User: How can a binder hold on to a surface that mixes exposed hydrophobic side chains with acidic loops and charged strand residues? That is the problem posed by this site on a cystatin domain-containing protein from Kalanchoe fedtschenkoi.

Target: MNFKAQFILFLSLFARYVSGYIQDEKLDLNDVPKWIRIKNLQDPHVLTIARFAISQFDMETGSKLRFINVVTGYRQIIEGMNYRLIIRAEDCRAHTATNYEAFVYEQDAKQYKHLMYFRKALDDNSQE

Starting nanobody: QVQLQESGGGLVQAGGSLRLSCAASGNIVGIYSAGWYRQAPGKERELVAGIVGFSRTKYADSVKGRFTISRDNAKNTVYLQMNSLKPEDTAVYYCAVLVYLRDSPFEHELYWGQGTQVTVSS

Modelled complex:
């Protein structure tokens, strides 16, 4: 093993050590927190998210949905909270209860909520 | 069926600024994480700036204090503000975006932009 090879390896390892705090701590874009099923669907905060989703959808589209209950849902801890809820609601014009899927982001530090999408529950639910 | 549209590259003099944009559209309901990578001729692609969630950011040492990554969730768009540009920042810049898919609550997918050239003249 010659001196130049050892010196080059040392410089490479030192550069990787300094960059390694960045690279060893490098942002892993694929490190996604797991979705956790919501066990208590009557949790007051879960109901708040569901009512926000309906209220926001009604305001944006001119619809009139009446909240009935949360059917199921998942949350994901990301620095605030993501929620994906199946919400049962009555379309006041059609007089029929339907399941809707809502995706809501909540940032607790700013008391901020954002409805990412709201739609009738798709495909798998439509085959019932 | 997610498409990324990158913009904001070009030629700029040293000390100048550019703002790169990366907009995601198609089968997407939101962005979980994003990053900007760059690759100069003859060099490996390197992470320049990344954002996971909404505020967990990381920058390459060579760009700290000069570059800022940000996101606009309503537009599903990620930005890289590049200030005090130097000739050594010359590279092709690629956005990478991990998105939540419209059709499934648990599916997410990483997409790459096609790259945009940034050239900083001395």
């Amino acid at each position: 093993m010659n001196f130049k090879a050892q010196f080059i390896l040392f410089l490479s390892l030192f550069a990787r050590y300094v960059s390694g705090y960045i690279q060893d701590e490098k942002l892993d874009l694929n490190d996604v927190p797991k979705w956790i099923r919501i066990k208590n669907l009557q949790d007051p905060h879960v109901l708040t998210i569901a009512r926000f989703a309906i209220s926001q959808f009604d305001m944006e589209t001119g619809s009139k949905l009446r909240f009935i209950n949360v059917v199921t849902g998942y949350r994901q801890i990301i620095e605030g909270m993501n929620y994906r809820l199946i919400i049962r609601a009555e379309d006041c014009r059609a007089h029929t209860a339907t399941n809707y899927e809502a995706f809501v982001y909540e940032q607790d530090a700013k008391q901020y909520k954002h409805l990412m999408y709201f739609r009738k529950a798709l495909d798998d639910n439509s085959q019932e | 069926q997610v498409q990324l549209q990158e913009s904001g590259g070009g030629l700029v003099q040293a000390g100048g600024s550019l703002r790169l944009s990366c907009a995601a559209s198609g089968n997407i309901v939101g962005i979980y994480s994003a990053g900007w990578y760059r690759q100069a001729p003859g060099k490996e692609r390197e992470l320049v700036a990344g954002i996971v969630g909404f505020s967990r950011t990381k920058y390459a040492d060579s760009v700290k204090g000069r570059f800022t990554i940000s996101r606009d969730n309503a537009k599903n768009t990620v930005y890289l503000q590049m200030n005090s540009l130097k000739p050594e920042d010359t590279a092709v810049y690629y956005c990478a975006v991990l998105v939540y898919l419209r059709d499934s609550p648990f599916e997410h997918e990483l997409y790459w932009g096609q790259g945009t050239q940034v050239t900083v003249s001395s």

Expert: It has to cover the greasy patches while giving polar groups a partner or access to water. All structures and binding outcomes here are predictions from modelled complexes, with nothing measured. Each candidate is compared with the best design so far, called the reference, and numbering runs sequentially along each chain, without an antibody scheme.

User: Binder Tyr100, in CDR3, rests against target Trp35, Gln76 and Phe103 and hydrogen-bonds to Gln76 and Asn82. Does Tyr100Phe leave binding unchanged?

Expert: No, predicted binding goes down, so tyrosine stays. The mutant cannot be placed reliably, leaving its contacts unknown. Since phenylalanine lacks only the hydroxyl, that group's hydrogen bonds probably matter.

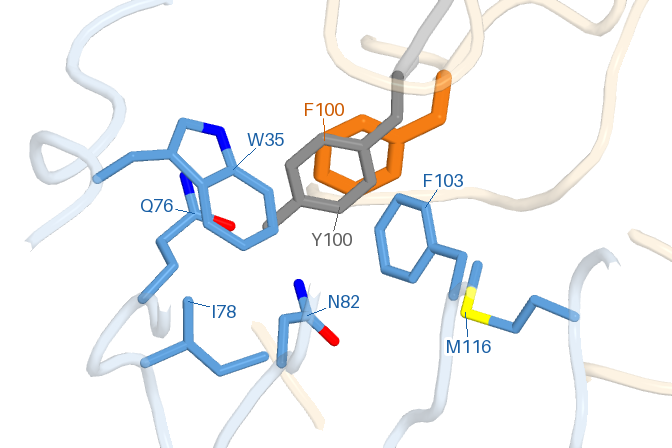
Tyr100Phe, with the old side chain gray, the new one orange, and target residues including Trp35, Gln76, Asn82 and Phe103 blue. These views use one predicted model apiece and draw its polar contacts as dashes; the text counts only contacts that most of the models share.

User: Assume Arg56Lys is introduced in CDR2, where the arginine leans on target Glu79. Is binding predicted to drop?

Expert: No, it is predicted to stay about level, and the reference stands. Lysine only grazes Glu79, and the binder shifts, trading contacts elsewhere. The arginine's packing appears dispensable.

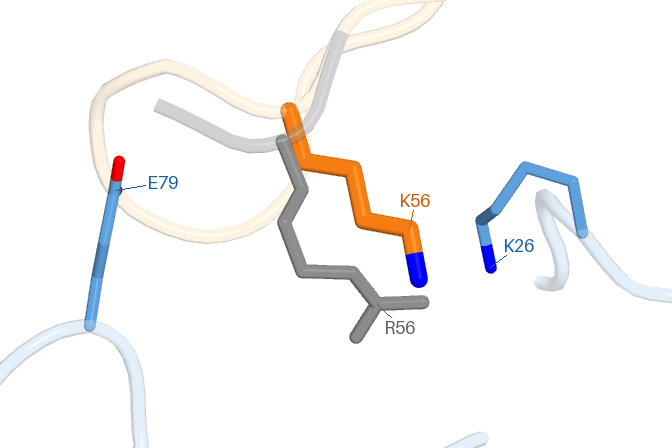
Arg56Lys beside target Lys26 and Glu79.

User: Binder Tyr32, in CDR1, hydrogen-bonds to the backbone of target Asp31 and touches Val32, Pro33 and Ile78. Which way does Tyr32Met shift affinity?

Expert: Neither way; predicted affinity is about the same, so tyrosine is kept. Methionine loses the hydrogen bond but still covers target Val32 and Ile78, which may suffice.

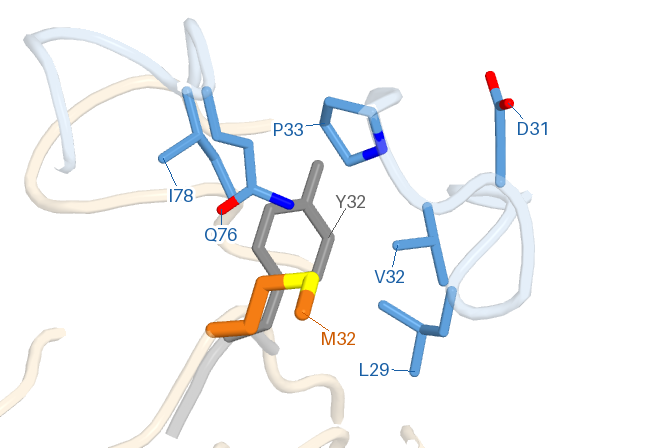
Tyr32Met among target Asp31, Val32, Pro33 and Ile78.

User: Binder Phe106, in CDR3, lies against target Trp35 and Tyr74. Help me understand how Phe106Pro affects recognition.

Expert: Recognition is predicted to improve, and this candidate becomes the reference. Proline keeps both aromatic partners and adds target Arg84. Binder Leu101 takes over from Pro105 in making a backbone hydrogen bond with that arginine, Pro105 meets target Tyr74, and binder Arg102 forms a salt bridge with target Glu101. Proline restricts the backbone, so it plausibly favors a loop shape that suits these strands.

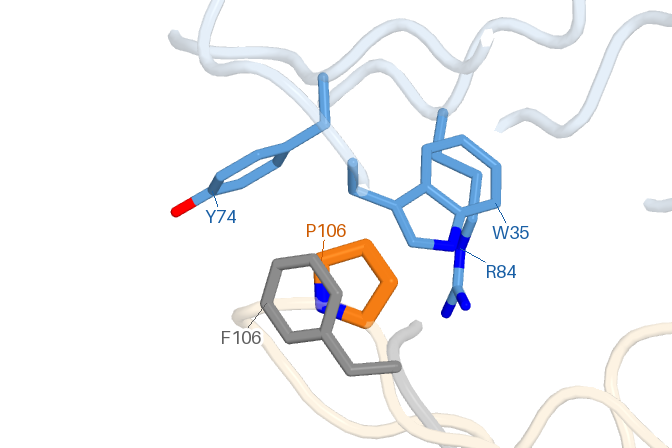
Phe106Pro with target Trp35, Tyr74 and Arg84.

User: In this reference, binder Phe54 in CDR2 contacts target Tyr105. Does Phe54Tyr leave binding unchanged?

Expert: No, predicted binding goes up sharply, and the mutation is carried forward. Tyrosine nestles against target Ile78, Asn82 and Tyr105, hydrogen-bonds to Asn82 and makes a backbone hydrogen bond with Glu79. The hydroxyl probably anchors the ring by pairing with a polar group beside the hydrophobic patch.

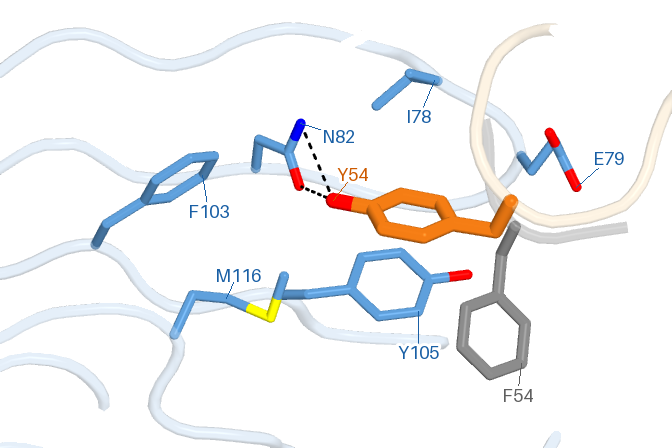
Phe54Tyr with target Ile78, Glu79, Asn82 and Tyr105.

User: Binder Gly50, in CDR2, just brushes target Leu27 and Leu29. Assuming Gly50Asp, is binding predicted to drop?

Expert: Yes, it is predicted to drop steeply, so glycine remains. Aspartate finds no lasting partner, the binder moves, and its Val52 and Lys58 lose target Leu27. A carboxylate is probably unwelcome near the leucines of an already acidic loop.

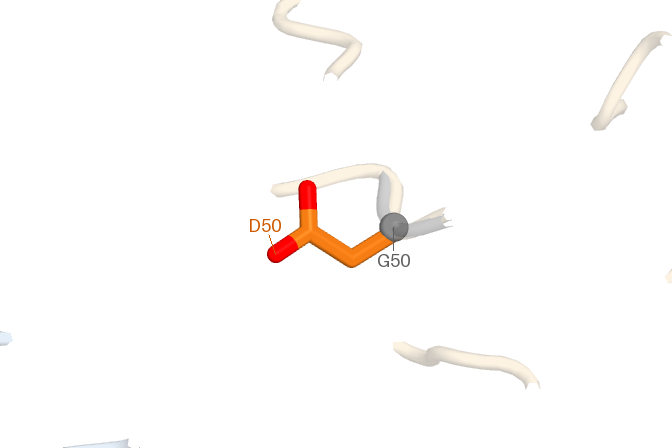
Gly50Asp, with the old binder laid onto the new pose and no target residue near enough to draw.

User: Binder Pro106 touches target Trp35, Tyr74 and Arg84. Predict the direction in which Pro106Trp shifts affinity.

Expert: Downward, with a large predicted loss, so proline stays. Tryptophan reaches the aromatic pair but not Arg84. Binder Pro105 leaves target Tyr74 and replaces binder Asp103 as a backbone partner of target Arg84. This resembles the arrangement with phenylalanine, suggesting that loop shape counts for more here than aromatic area.

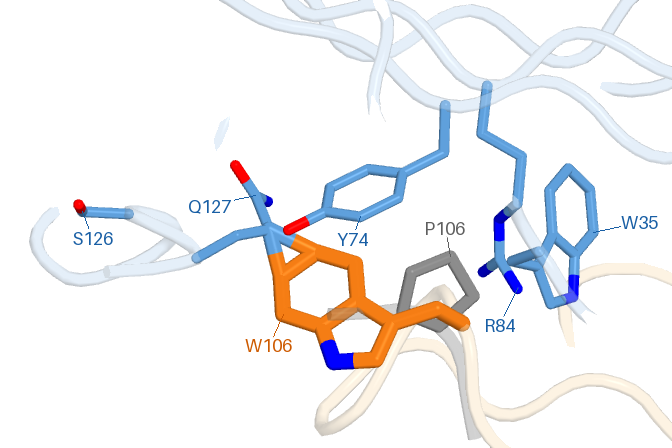
Pro106Trp near target Trp35, Tyr74 and Arg84.

User: Binder Leu101, in CDR3, hydrogen-bonds through its backbone to target Arg84. I wonder what Leu101Val does to recognition.

Expert: Predicted recognition suffers, and leucine is retained. Valine keeps that bond, but binder Asp103 loses its own to Arg84. Branching close to the backbone may disturb the neighboring stretch of loop.

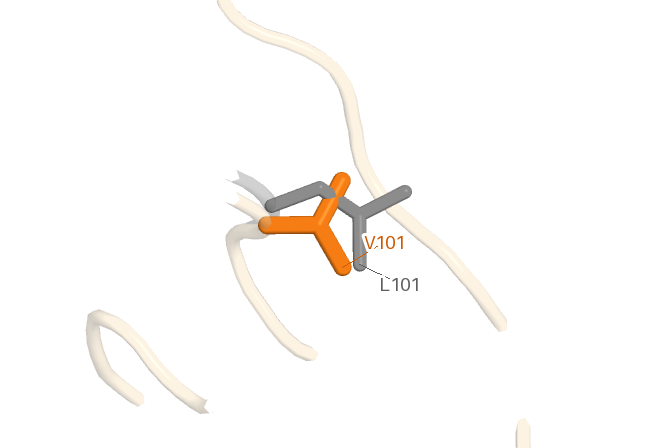
Leu101Val, with no target residue close enough to show.

User: Binder Gly53, in CDR2, makes only glancing contact with target Ile78 and Glu79. Does Gly53Tyr leave binding unchanged?

Expert: No, computed binding falls a long way, and the reference holds. Tyrosine presses against both residues, while binder Tyr32 loses target Ile78. Other contacts are gained, so the contacts alone do not explain the size of the loss. The loop may need glycine's compactness or backbone freedom.

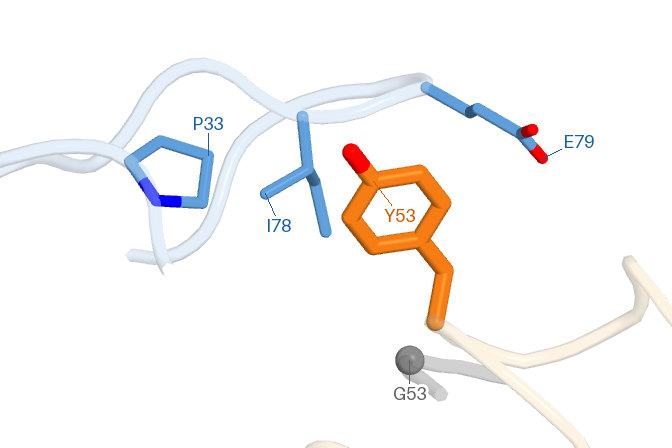
Gly53Tyr beside target Pro33, Ile78 and Glu79.

User: Suppose Asp103Gly is made in CDR3, where the aspartate's backbone bonds to target Arg84. Is binding predicted to drop?

Expert: No, it is predicted to rise, making this the new reference. Glycine keeps that bond and adds a backbone hydrogen bond to target Glu101, while binder Ser104 settles against target Ile86. Removing a negative charge near the glutamate may help, as may a more pliable backbone.

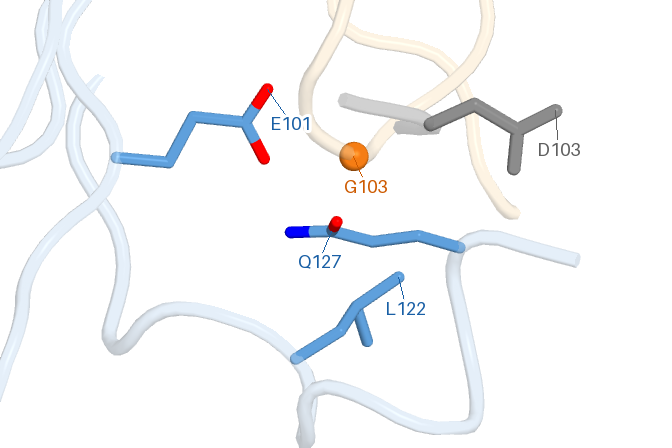
Asp103Gly with target Glu101, Leu122 and Gln127.

User: Binder Gly50 now only skims target Leu27. In which direction does Gly50Lys move affinity?

Expert: In neither; expected affinity is about unchanged, and the mutation is not adopted. Lysine lies along target Leu27 and Leu29 and hydrogen-bonds to the Leu27 backbone, but binder Lys58 loses that leucine, perhaps cancelling the gain. Since a long side chain fits, aspartate's problem is probably its chemistry more than its size.

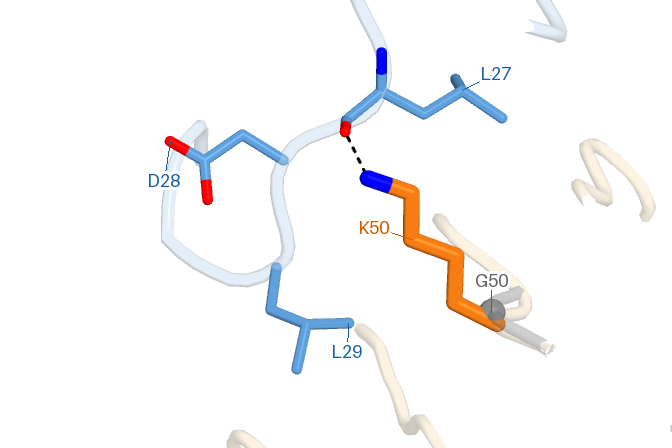
Gly50Lys alongside target Leu27, Asp28 and Leu29.

User: Binder Val52, in CDR2, sits against target Leu27 and Leu29. How does Val52Asp affect recognition?

Expert: Recognition is predicted to suffer, so valine stays. Aspartate retains only Leu27, and binder Tyr54 loses its hydrogen bonds to target Glu79 and Asn82. A charge on this hydrophobic patch seems to unsettle the nearby tyrosine too.

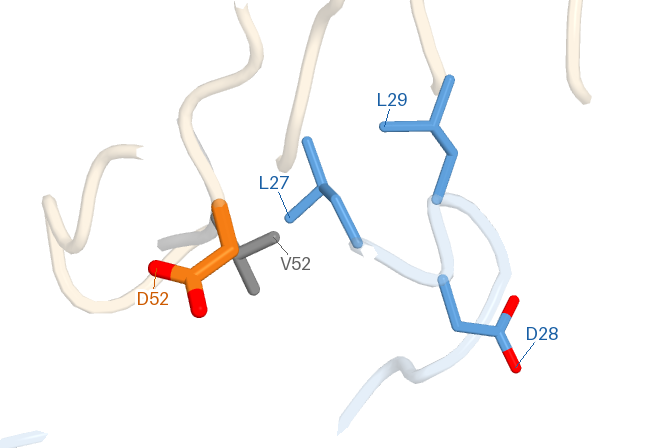
Val52Asp facing target Leu27, Asp28 and Leu29.

User: Binder Tyr32 still bonds to the target's Asp31 backbone and covers its Asp31, Val32, Pro33 and Ile78. Does Tyr32Val leave binding unchanged?

Expert: No, modelled binding goes down, and the candidate is set aside. Valine touches only target Val32, which binder Leu98 and His108 no longer contact. A new salt bridge from binder Arg56 to target Asp31 apparently cannot compensate. Valine probably lacks both the reach to pack widely and a polar group to bond instead.

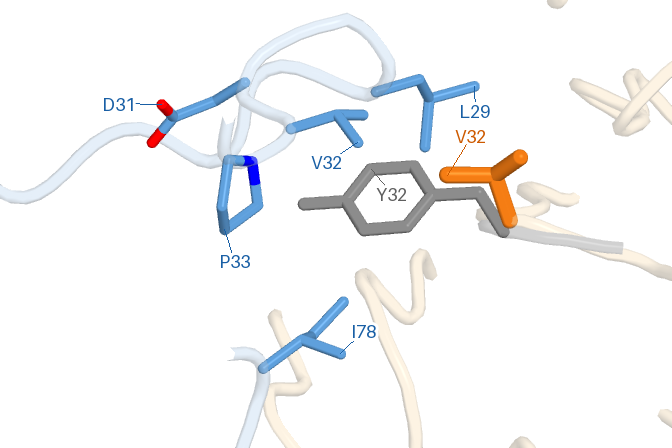
Tyr32Val with target Asp31, Val32, Pro33 and Ile78.

User: Binder Tyr54 contacts target Ile78, Asn82 and Tyr105, with hydrogen bonds to Glu79 and Asn82. If Tyr54Asn is introduced, is binding predicted to drop?

Expert: Yes, it is predicted to drop, so tyrosine remains. Asparagine makes only faint contact with target Tyr21, Ile78, Glu79 and Tyr105. Polarity alone seems insufficient: the ring probably both fills the space and carries the hydroxyl to Asn82.

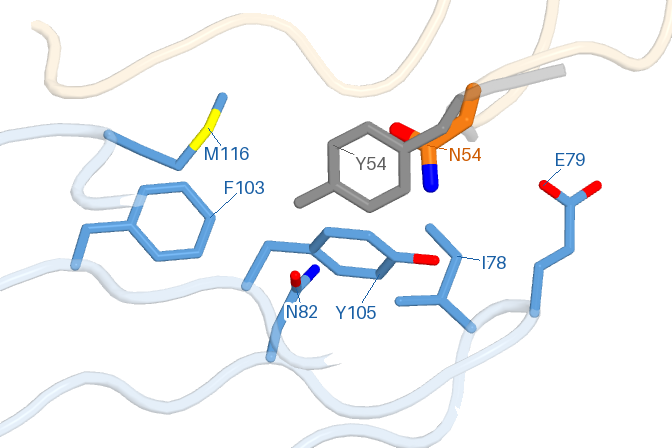
Tyr54Asn near target Ile78, Glu79, Asn82 and Tyr105.

User: Binder Ser33, in CDR1, touches target Leu29 and hydrogen-bonds to its backbone. Predict how Ser33Lys shifts affinity.

Expert: Downward; predicted affinity drops, and serine is kept. Lysine bonds instead to the backbones of target Asp28 and Asp31, but binder Tyr32 loses target Asp31 and binder Lys58 loses target Leu27. The longer side chain appears to make its contacts at its neighbors' expense.

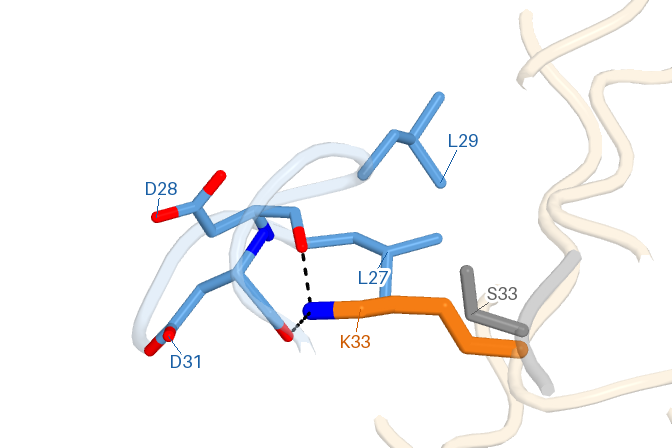
Ser33Lys with target Leu27, Asp28, Leu29 and Asp31.

User: Return to binder Tyr32, with its bond to target Asp31 and packing that extends to Pro33 and Ile78. What does Tyr32Asn do to recognition?

Expert: Predicted recognition looks essentially the same, and the reference is unchanged. Like valine, asparagine packs only against target Val32, and binder Arg56 again pairs with target Asp31. However, asparagine preserves the hydrogen bond to the Asp31 backbone, which may explain why it fares better.

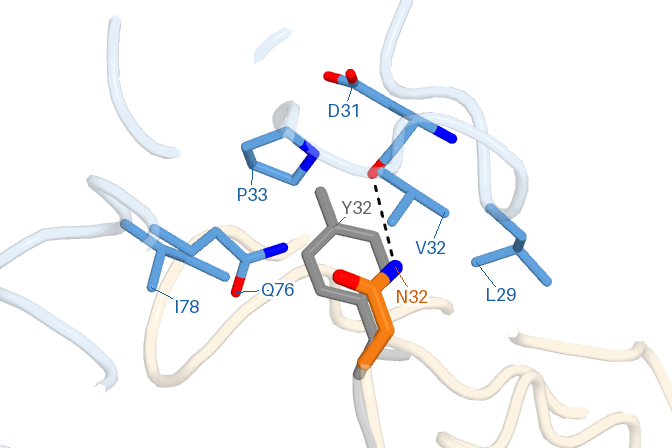
Tyr32Asn beside target Asp31, Val32, Pro33 and Ile78.

User: Does Tyr32Phe, which removes the hydroxyl from that same Asp31-bonded binder residue, leave binding unchanged?

Expert: Yes, predicted binding is about unchanged, so tyrosine stays. Phenylalanine loses the hydrogen bond but still covers target Asp31, Val32, Pro33 and Ile78. Either the bond or packing that reaches Ile78 seems enough.

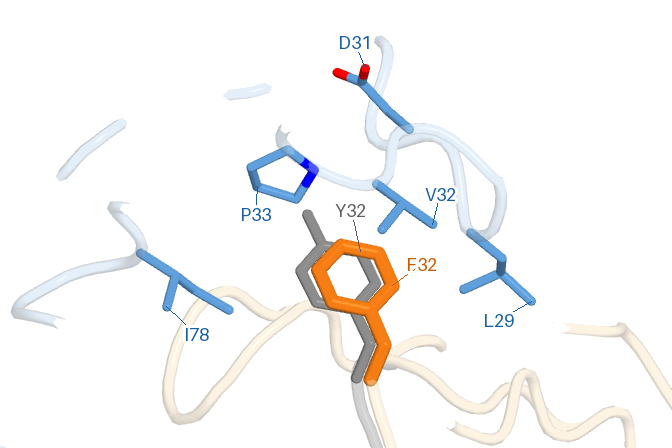
Tyr32Phe among target Asp31, Val32, Pro33 and Ile78.

User: Which design is best overall?

Expert: The one carrying Phe54Tyr, Asp103Gly and Phe106Pro. It is predicted to bind far better than the starting nanobody, with a confidently modelled interface.

Final sequence: QVQLQESGGGLVQAGGSLRLSCAASGNIVGIYSAGWYRQAPGKERELVAGIVGYSRTKYADSVKGRFTISRDNAKNTVYLQMNSLKPEDTAVYYCAVLVYLRGSPPEHELYWGQGTQVTVSS

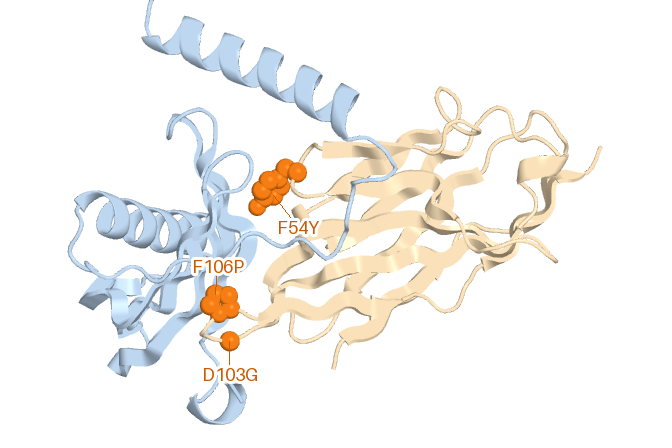
The final complex, with the target pale blue, the binder pale orange and the side chains that differ from the start as orange spheres.

User: What does this target want from a binder?

Expert: The predictions favor tyrosines at binder positions 54 and 100, with rings against the target's hydrophobic patches and hydrogen bonds to its Asn82 and Gln76. Elsewhere in CDR3 they favor Leu101, Gly103 and Pro106, apparently for a loop shape that offers backbone groups to target Arg84 and Glu101 while covering Trp35 and Tyr74.

Facing the target's Leu27 to Pro33 loop, they favor a hydrophobic valine at binder position 52 and a small serine at 33. Binder position 32 is more permissive, accepting side chains that either pack broadly or bond to the target backbone.

They argue against aspartate at binder positions 50, 52 and 103, valine at 32 and 101, lysine at 33, and bulky aromatics at 53 and 106. Added contacts seem to be worth little when they disturb those the neighbors already make.